The target is the ABC transporter domain of the human cystic fibrosis transmembrane conductance regulator, the chloride channel that is defective in cystic fibrosis. Its site is built largely from loops, with aromatic and methionine side chains lying among charged ones.

Target sequence: NGDDSLFFSNFSLLGTPVLKDINFKIERGQLLAVAGSTGAGKTSLLMVIMGELEPSEGKIKHSGRISFCSQFSWIMPGTIKENIIFGVSYDEYRYRSVIKACQLEEDISKFAEKDNIVLGEGGITLSGGQRARISLARAVYKDADLYLLDSPFGYLDVLTEKEIFESCVCKLMANKTRILVTSKMEHLKKADKILILHEGSSYFYGTFSELQNLQPDFSSKLMG

Starting minibinder, 63 residues: SEEKRKEKIYNLVIRLAMEIGELDGNPEKQLKVLYKLKKKMKEYGMDYKNVDKFIKMTEKEIQ

The predicted pose of the binder on its target:
């Protein structure tokens, strides 16, 4: 049923809470945007959902497959196709849909080797934006019940980011349950729910309309 | 279940691959993580040929 609830209370390793009093629920197919300044707890929240960090109190309910896209893009030696499929069974239609949604078709078409272009040590050098789009493609290609996308648009110009957010996160993944870490206003407006973190705690949870009405100065929490 | 076990291993593979990227420029630490990655890829049933190549290249860099 896709019910996820997470509670932290007085969770501290060195006398400082990492996350505190976090509660939210994501319905199947919804997009939750998670925002907040650096150090607010956004990545820690994703790690808890994945089971990498143990809460001192509270529970998380999620019974499904998770796909994670780190804010730090990574590439392993191998072809671009191998990097995107990364051990999952190959489906040509799914693969082509993903590389199109992540704007990788043009990049691939320019390589003499096409999808067989070798990456990593001994292969071609990629721009930061190319690495980010490949990392996003990898996470999206995997079939999962919950997608955790941690600031996946690094090094992309504003127009490209907007286009990939629309084509990938909004359209290709329209029916997927998604958590997107982002501070972009355009993303917040499109999300079904927004969670704004501040110093490990929930500053706001709700819709964009509610945010504007109840917290008109929320931009200062996003900046820092 | 077997499906849940395989999912946990896959997610660990992803996390180890991510860690290797974070260790760029530190081949000694990368090598330790690469061996763990290979082990987990074998447990999952994933092709690890490219990781073997990476291990060999990293060993050369250290020597």
């Amino acid at each position: 049923n896709g019910d996820d609830s997470l509670f932290f209370s007085n969770f501290s390793l060195l006398g400082t809470p990492v996350l505190k009093d976090i509660n939210f629920k994501i319905e199947r197919g919804q997009l939750l945007a998670v925002a907040g300044s650096t150090g607010a707890g956004k990545t820690s929240l994703l790690m808890v959902i994945m089971g990498e960090l143990e809460p001192s109190e509270g529970k998380i309910k999620h019974s499904g497959r998770i796909s994670f896209c780190s804010q730090f893009s990574w590439i392993m030696p191998g072809t671009i196709k191998e990097n995107i499929i990364f051990g999952v069974s190959y489906d040509e239609y799914r693969y082509r849909s993903v590389i199109k949604a992540c704007q990788l078709e043009e990049d691939i078409s320019k390589f003499a080797e096409k999808d067989n272009i070798v990456l990593g040590e001994g292969g071609i050098t990629l721009s930061g934006g190319q690495r980010a789009r490949i990392s996003l493609a990898r996470a999206v290609y995997k079939d999962a019940d919950l997608y955790l996308l941690d600031s996946p648009f690094g090094y992309l110009d504003v127009l490209t980011e907007k286009e990939i957010f629309e084509s990938c996160v909004c359209k290709l993944m329209a029916n997927k349950t998604r958590i997107l870490v982002t501070s972009k206003m355009e993303h917040l407006k499109k999300a079904d729910k927004i969670l704004i973190l501040h110093e490990g705690s929930s500053y706001f949870y709700g819709t964009f309309s509610e945010l504007q009405n109840l917290q008109p100065d929320f931009s200062s929490k996003l900046m820092g | 279940s077997e499906e849940k076990r395989k999912e946990k291993i896959y997610n660990l593979v992803i996390r180890l691959a991510m860690e290797i990227g974070e260790l760029d420029g530190n081949p000694e630490k990368q090598l330790k993580v690469l061996y763990k990655l290979k082990k987990k890829m074998k447990e999952y049933g994933m092709d690890y040929k490219n990781v073997d190549k990476f291990i060999k290249m990293t060993e050369k860099e250290i020597q």

The binder's first helix lies against target F68, W74 and F86 and forms salt bridges with target E52 and K142, while its third helix meets target M76 and P77. All structures, and all judgements of whether binding rises, falls or holds, are computed rather than measured. Each mutant is made from and compared with the incumbent, the best design so far, and swaps always name binder residues.

The first mutant is R15N+F54M. In the first helix, R15 forms the salt bridge with target E52; in the third, F54 rests against target M76 and P77. Predicted binding is weaker, and the start remains the incumbent. N15 keeps a hydrogen bond to target E52, while M54 reaches only target P77. The lost charge pair, the lost ring or both may be responsible.

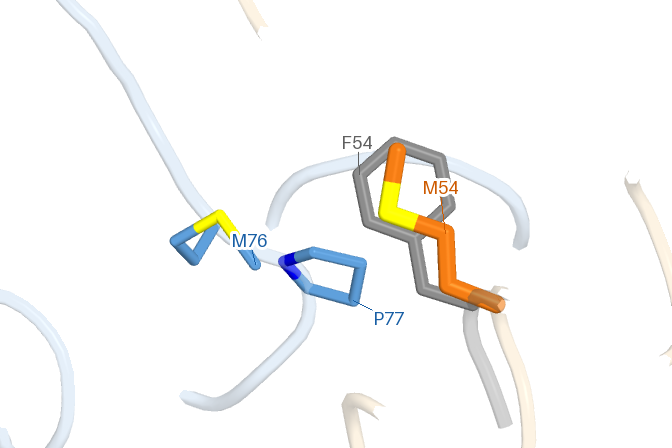
F54M beside target M76 and P77, with the old side chain gray, the new one orange and target residues blue. Throughout, dashed lines are the polar contacts of just the one model drawn; the discussion ignores those that don't recur across predictions.

E7M+L34I alters a first-helix glutamate that touches target R65 and pairs with target K142, and a second-helix leucine that grazes target M76. The predicted effect is strongly negative. M7 lies against target R65 and I66 but cannot form the salt bridge, and I34 makes no lasting contact. Binder Y10 also loses its hydrogen bond to the target F86 backbone, so lost polar anchoring is a plausible cause.

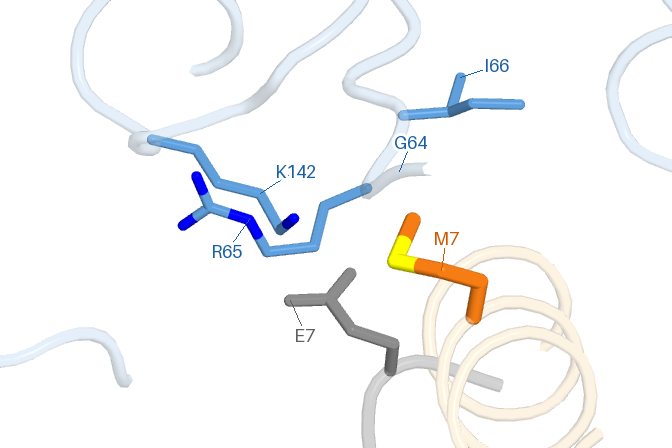
E7M among target G64, R65, I66 and K142.

E7L+M18F changes the same glutamate along with M18, which contacts target F68, S70 and W74 from the first helix. Predicted binding is far weaker. The binder adopts a different pose, with L7 disengaged and F18 against target T43, L46, M47, E52 and F68. The rigid ring may fit the original arrangement poorly, although the missing salt bridge could also contribute.

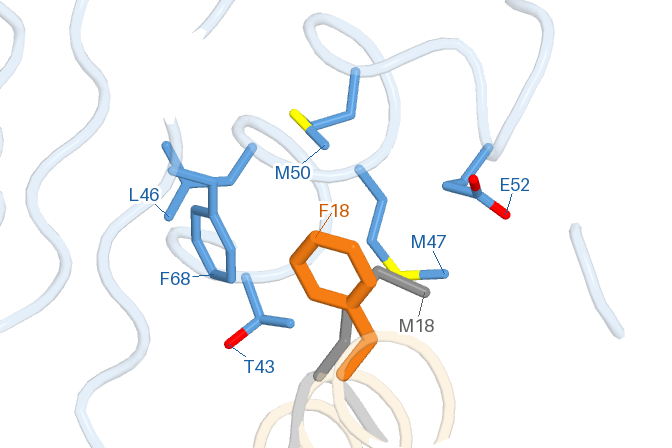
M18F near target T43, L46, M47, E52 and F68, with the old binder overlaid on the new pose.

R15M+F54W replaces the arginine paired with target E52 and the ring over target M76 and P77. Predicted binding is stronger, and this mutant becomes the incumbent. M15 settles against target M47 and F68, W54 keeps the old ring's partners, and binder N11 now touches target M50 and hydrogen-bonds to the target I66 backbone. Added nonpolar burial probably outweighs the lost salt bridge, but neither swap can be credited alone.

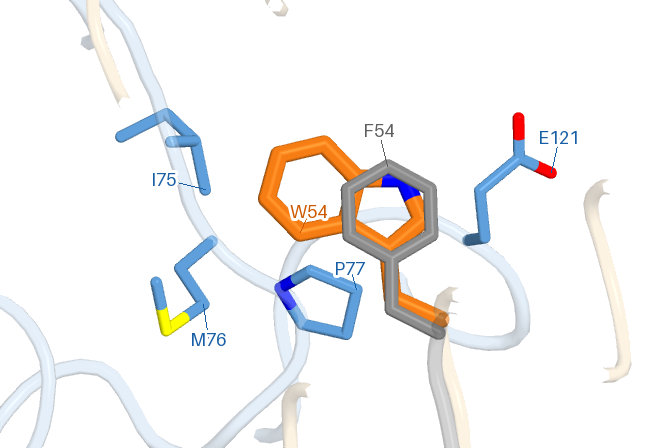
F54W alongside target I75, M76, P77 and E121.

N11L+M15R acts on two first-helix residues: N11, at target M50 and I66, and M15, at target M47 and F68. The result is much weaker predicted binding. L11 keeps the asparagine's neighbours without its hydrogen bond, and R15 pairs again with target E52. The pose shifts and binder Y10 loses its bond to target F86, suggesting that the cost spreads beyond the swapped positions.

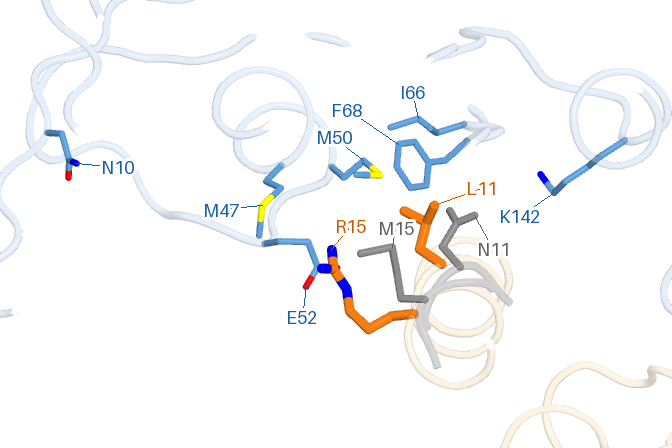
N11L and M15R amid target M47, M50, E52, I66 and F68.

In E19K+W54Y, the first-helix E19 has no persistent partner, whereas W54 covers target M76 and P77. The predicted effect is slightly positive, and both swaps enter the incumbent. Y54 meets the same residues, K19 stays free of the target, and binder A17 regains a contact with target M76. These contacts do not clearly explain the small gain.

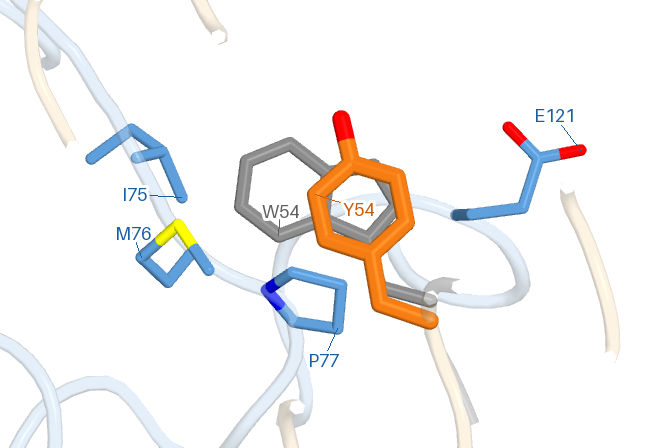
W54Y next to target I75, M76, P77 and E121.

M18S+Y54W exchanges the methionine at target S70 and W74 and the tyrosine at target M76 and P77. Predicted binding strengthens, making this the incumbent. S18 hydrogen-bonds to target W74, binder W54 spans target W74 through P77, and binder E22 reaches target F72. Because tryptophan covered less of this loop earlier, the smaller residue at 18 may help it seat more fully.

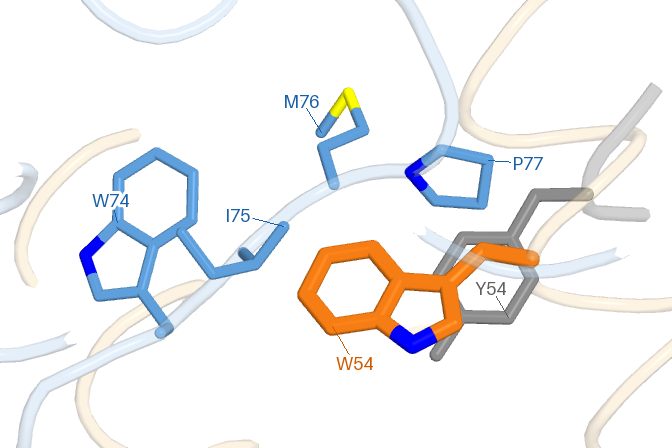
Y54W with target W74, I75, M76 and P77.

E7Y+M57K replaces the glutamate at target R65 and K142 and a third-helix methionine touching target P77, G120 and E121. The predicted effect is negative. Y7 contacts target R65, K142, D143 and A144 and bonds to the D143 backbone, while K57 retains only target G120. The new contacts apparently fail to repay the lost salt bridge and methionine packing.

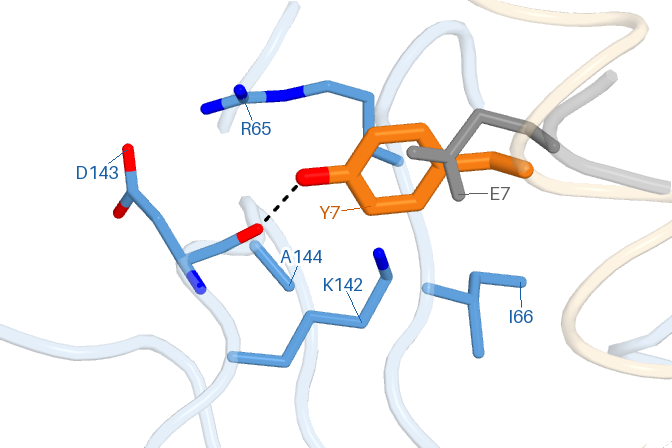
E7Y near target R65, K142, D143 and A144.

V13I+I14W enlarges two first-helix residues that both lean on target F86. Binding is predicted to be far weaker. Both keep that contact and W14 extends to target R138, A139 and K142, but binder E7 loses its salt bridge and binder Y10 its backbone hydrogen bond. The bulky indole probably crowds these anchors.

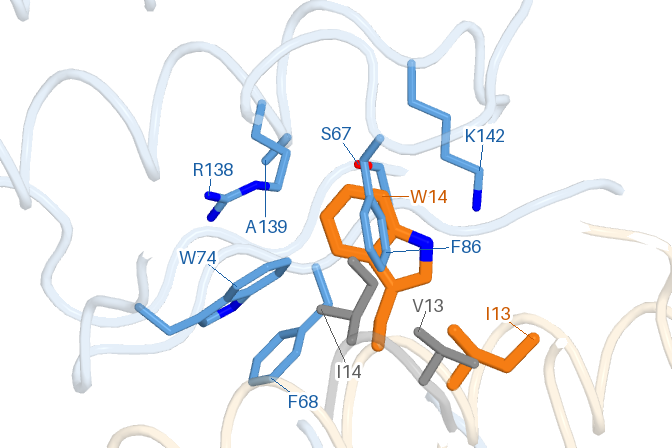
V13I and I14W among target W74, F86, R138, A139 and K142.

N11L+M15R is next applied to the present incumbent, where N11 touches target M50 and bonds to target I66 and K142, and M15 contacts target M47, M50, E52 and F68. Predicted binding is essentially unchanged, and the incumbent stays. L11 forfeits the hydrogen bonds, but R15 pairs with target E52 while still lying along target M50 and F68. The same swaps were costly before S18 and K19 were present, so their effect appears to depend on the surrounding sequence.

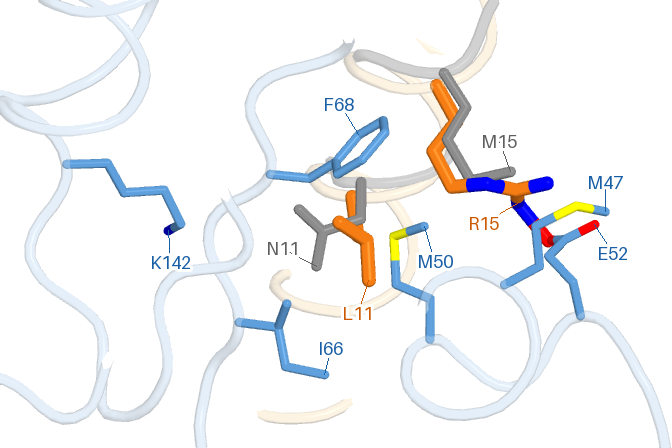
N11L and M15R beside target M50, E52, I66, F68 and K142.

E7W+I14F puts aromatic rings in place of the glutamate at target R65 and K142 and the isoleucine at target F86. A large negative effect is predicted. W7 meets target R65, I66, K142 and A144, and F14 meets target W74, F86, R138 and K142. However, the salt bridge is gone, and binder Y10 leaves target F86 and V88 to bond with the target G87 backbone. The rings seem to displace more useful interactions.

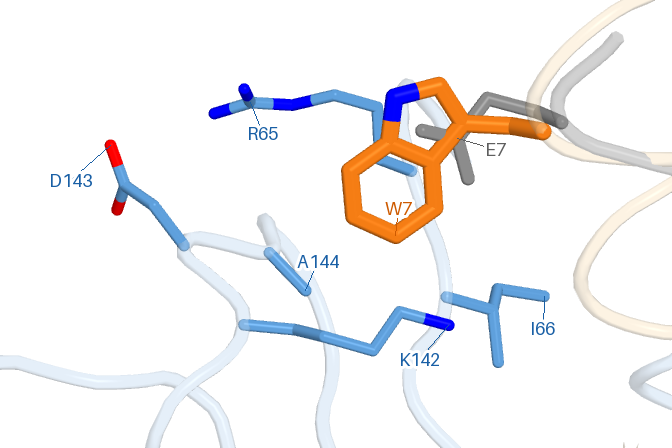
E7W amid target R65, I66, K142 and A144.

V13W+W54L changes the valine against target F86 and the tryptophan spanning target W74 through P77. Predicted binding weakens sharply. W13 finds no additional partner, L54 reaches only target M76 and P77, and binder Y10 loses its backbone bond. Reduced loop coverage and excess bulk at 13 are both plausible causes.

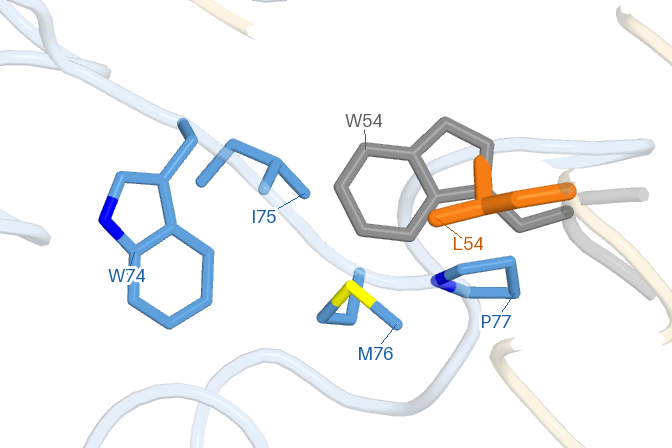
W54L alongside target W74, I75, M76 and P77.

I14M+M15I interchanges the isoleucine at target F86 and the methionine at target M47, M50, E52 and F68. The predicted effect is about neutral, so neither swap is kept. M14 adds target R138, and I15 preserves its predecessor's partners, suggesting that both positions accept similarly sized nonpolar chains. The hydrogen bond from binder S18 to target W74 disappears and may therefore be dispensable.

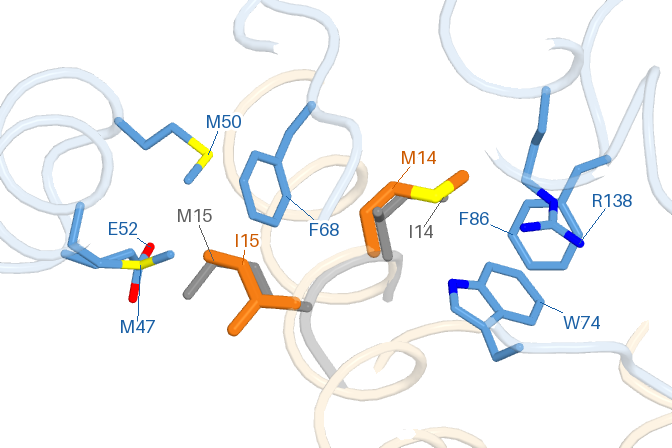
I14M and M15I near target M47, M50, F68, F86 and R138.

Y10F+M46Y involves the first-helix tyrosine that touches target F86, V88 and K142 and bonds to the F86 backbone, and a loop methionine that also meets target F86. Predicted binding comes out weaker. F10 retains the ring contacts but lacks the bonding hydroxyl, Y46 loses hold of the target, and binder N50 no longer bonds to target E82. Any of these losses could contribute.

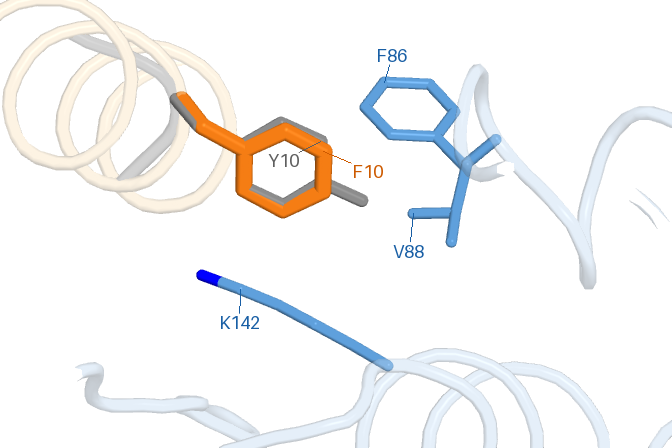
Y10F with target F86, V88 and K142.

The best design overall carries R15M+M18S+E19K+F54W. Its predicted binding is far stronger than that of the start, and its interface is modelled with confidence.

Final sequence: SEEKRKEKIYNLVIMLASKIGELDGNPEKQLKVLYKLKKKMKEYGMDYKNVDKWIKMTEKEIQ

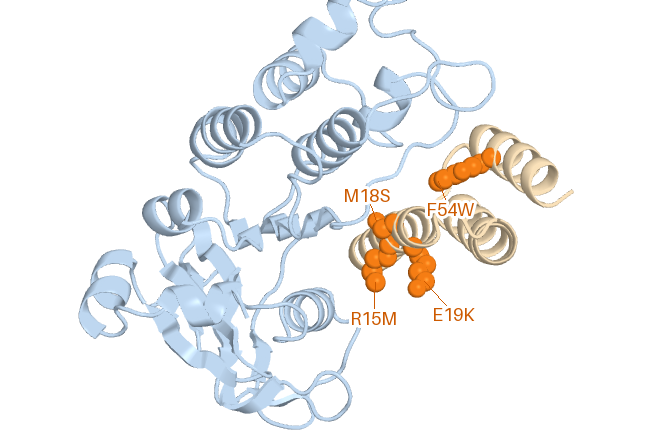
The whole final complex, with the target pale blue, the binder pale orange and side chains that differ from the start as orange spheres.

The predictions favor a binder that combines nonpolar coverage with polar anchors. Binder position 54 suits an aromatic ring over target M76 and P77, best seen as tryptophan accompanied by a small serine at 18. Position 15 suits methionine or isoleucine against target M47 and F68, with arginine tolerated in some settings, while 13 and 14 suit modest aliphatic chains at target F86. The favored anchors are binder E7, paired with target K142, and binder Y10, bonded to the target F86 backbone. Every mutant that loses either has weaker predicted binding, although paired swaps prevent assigning sole blame. The predictions therefore argue against removing these anchors or placing large rings at 13, 14 or 18, even when the new side chain touches more of the target.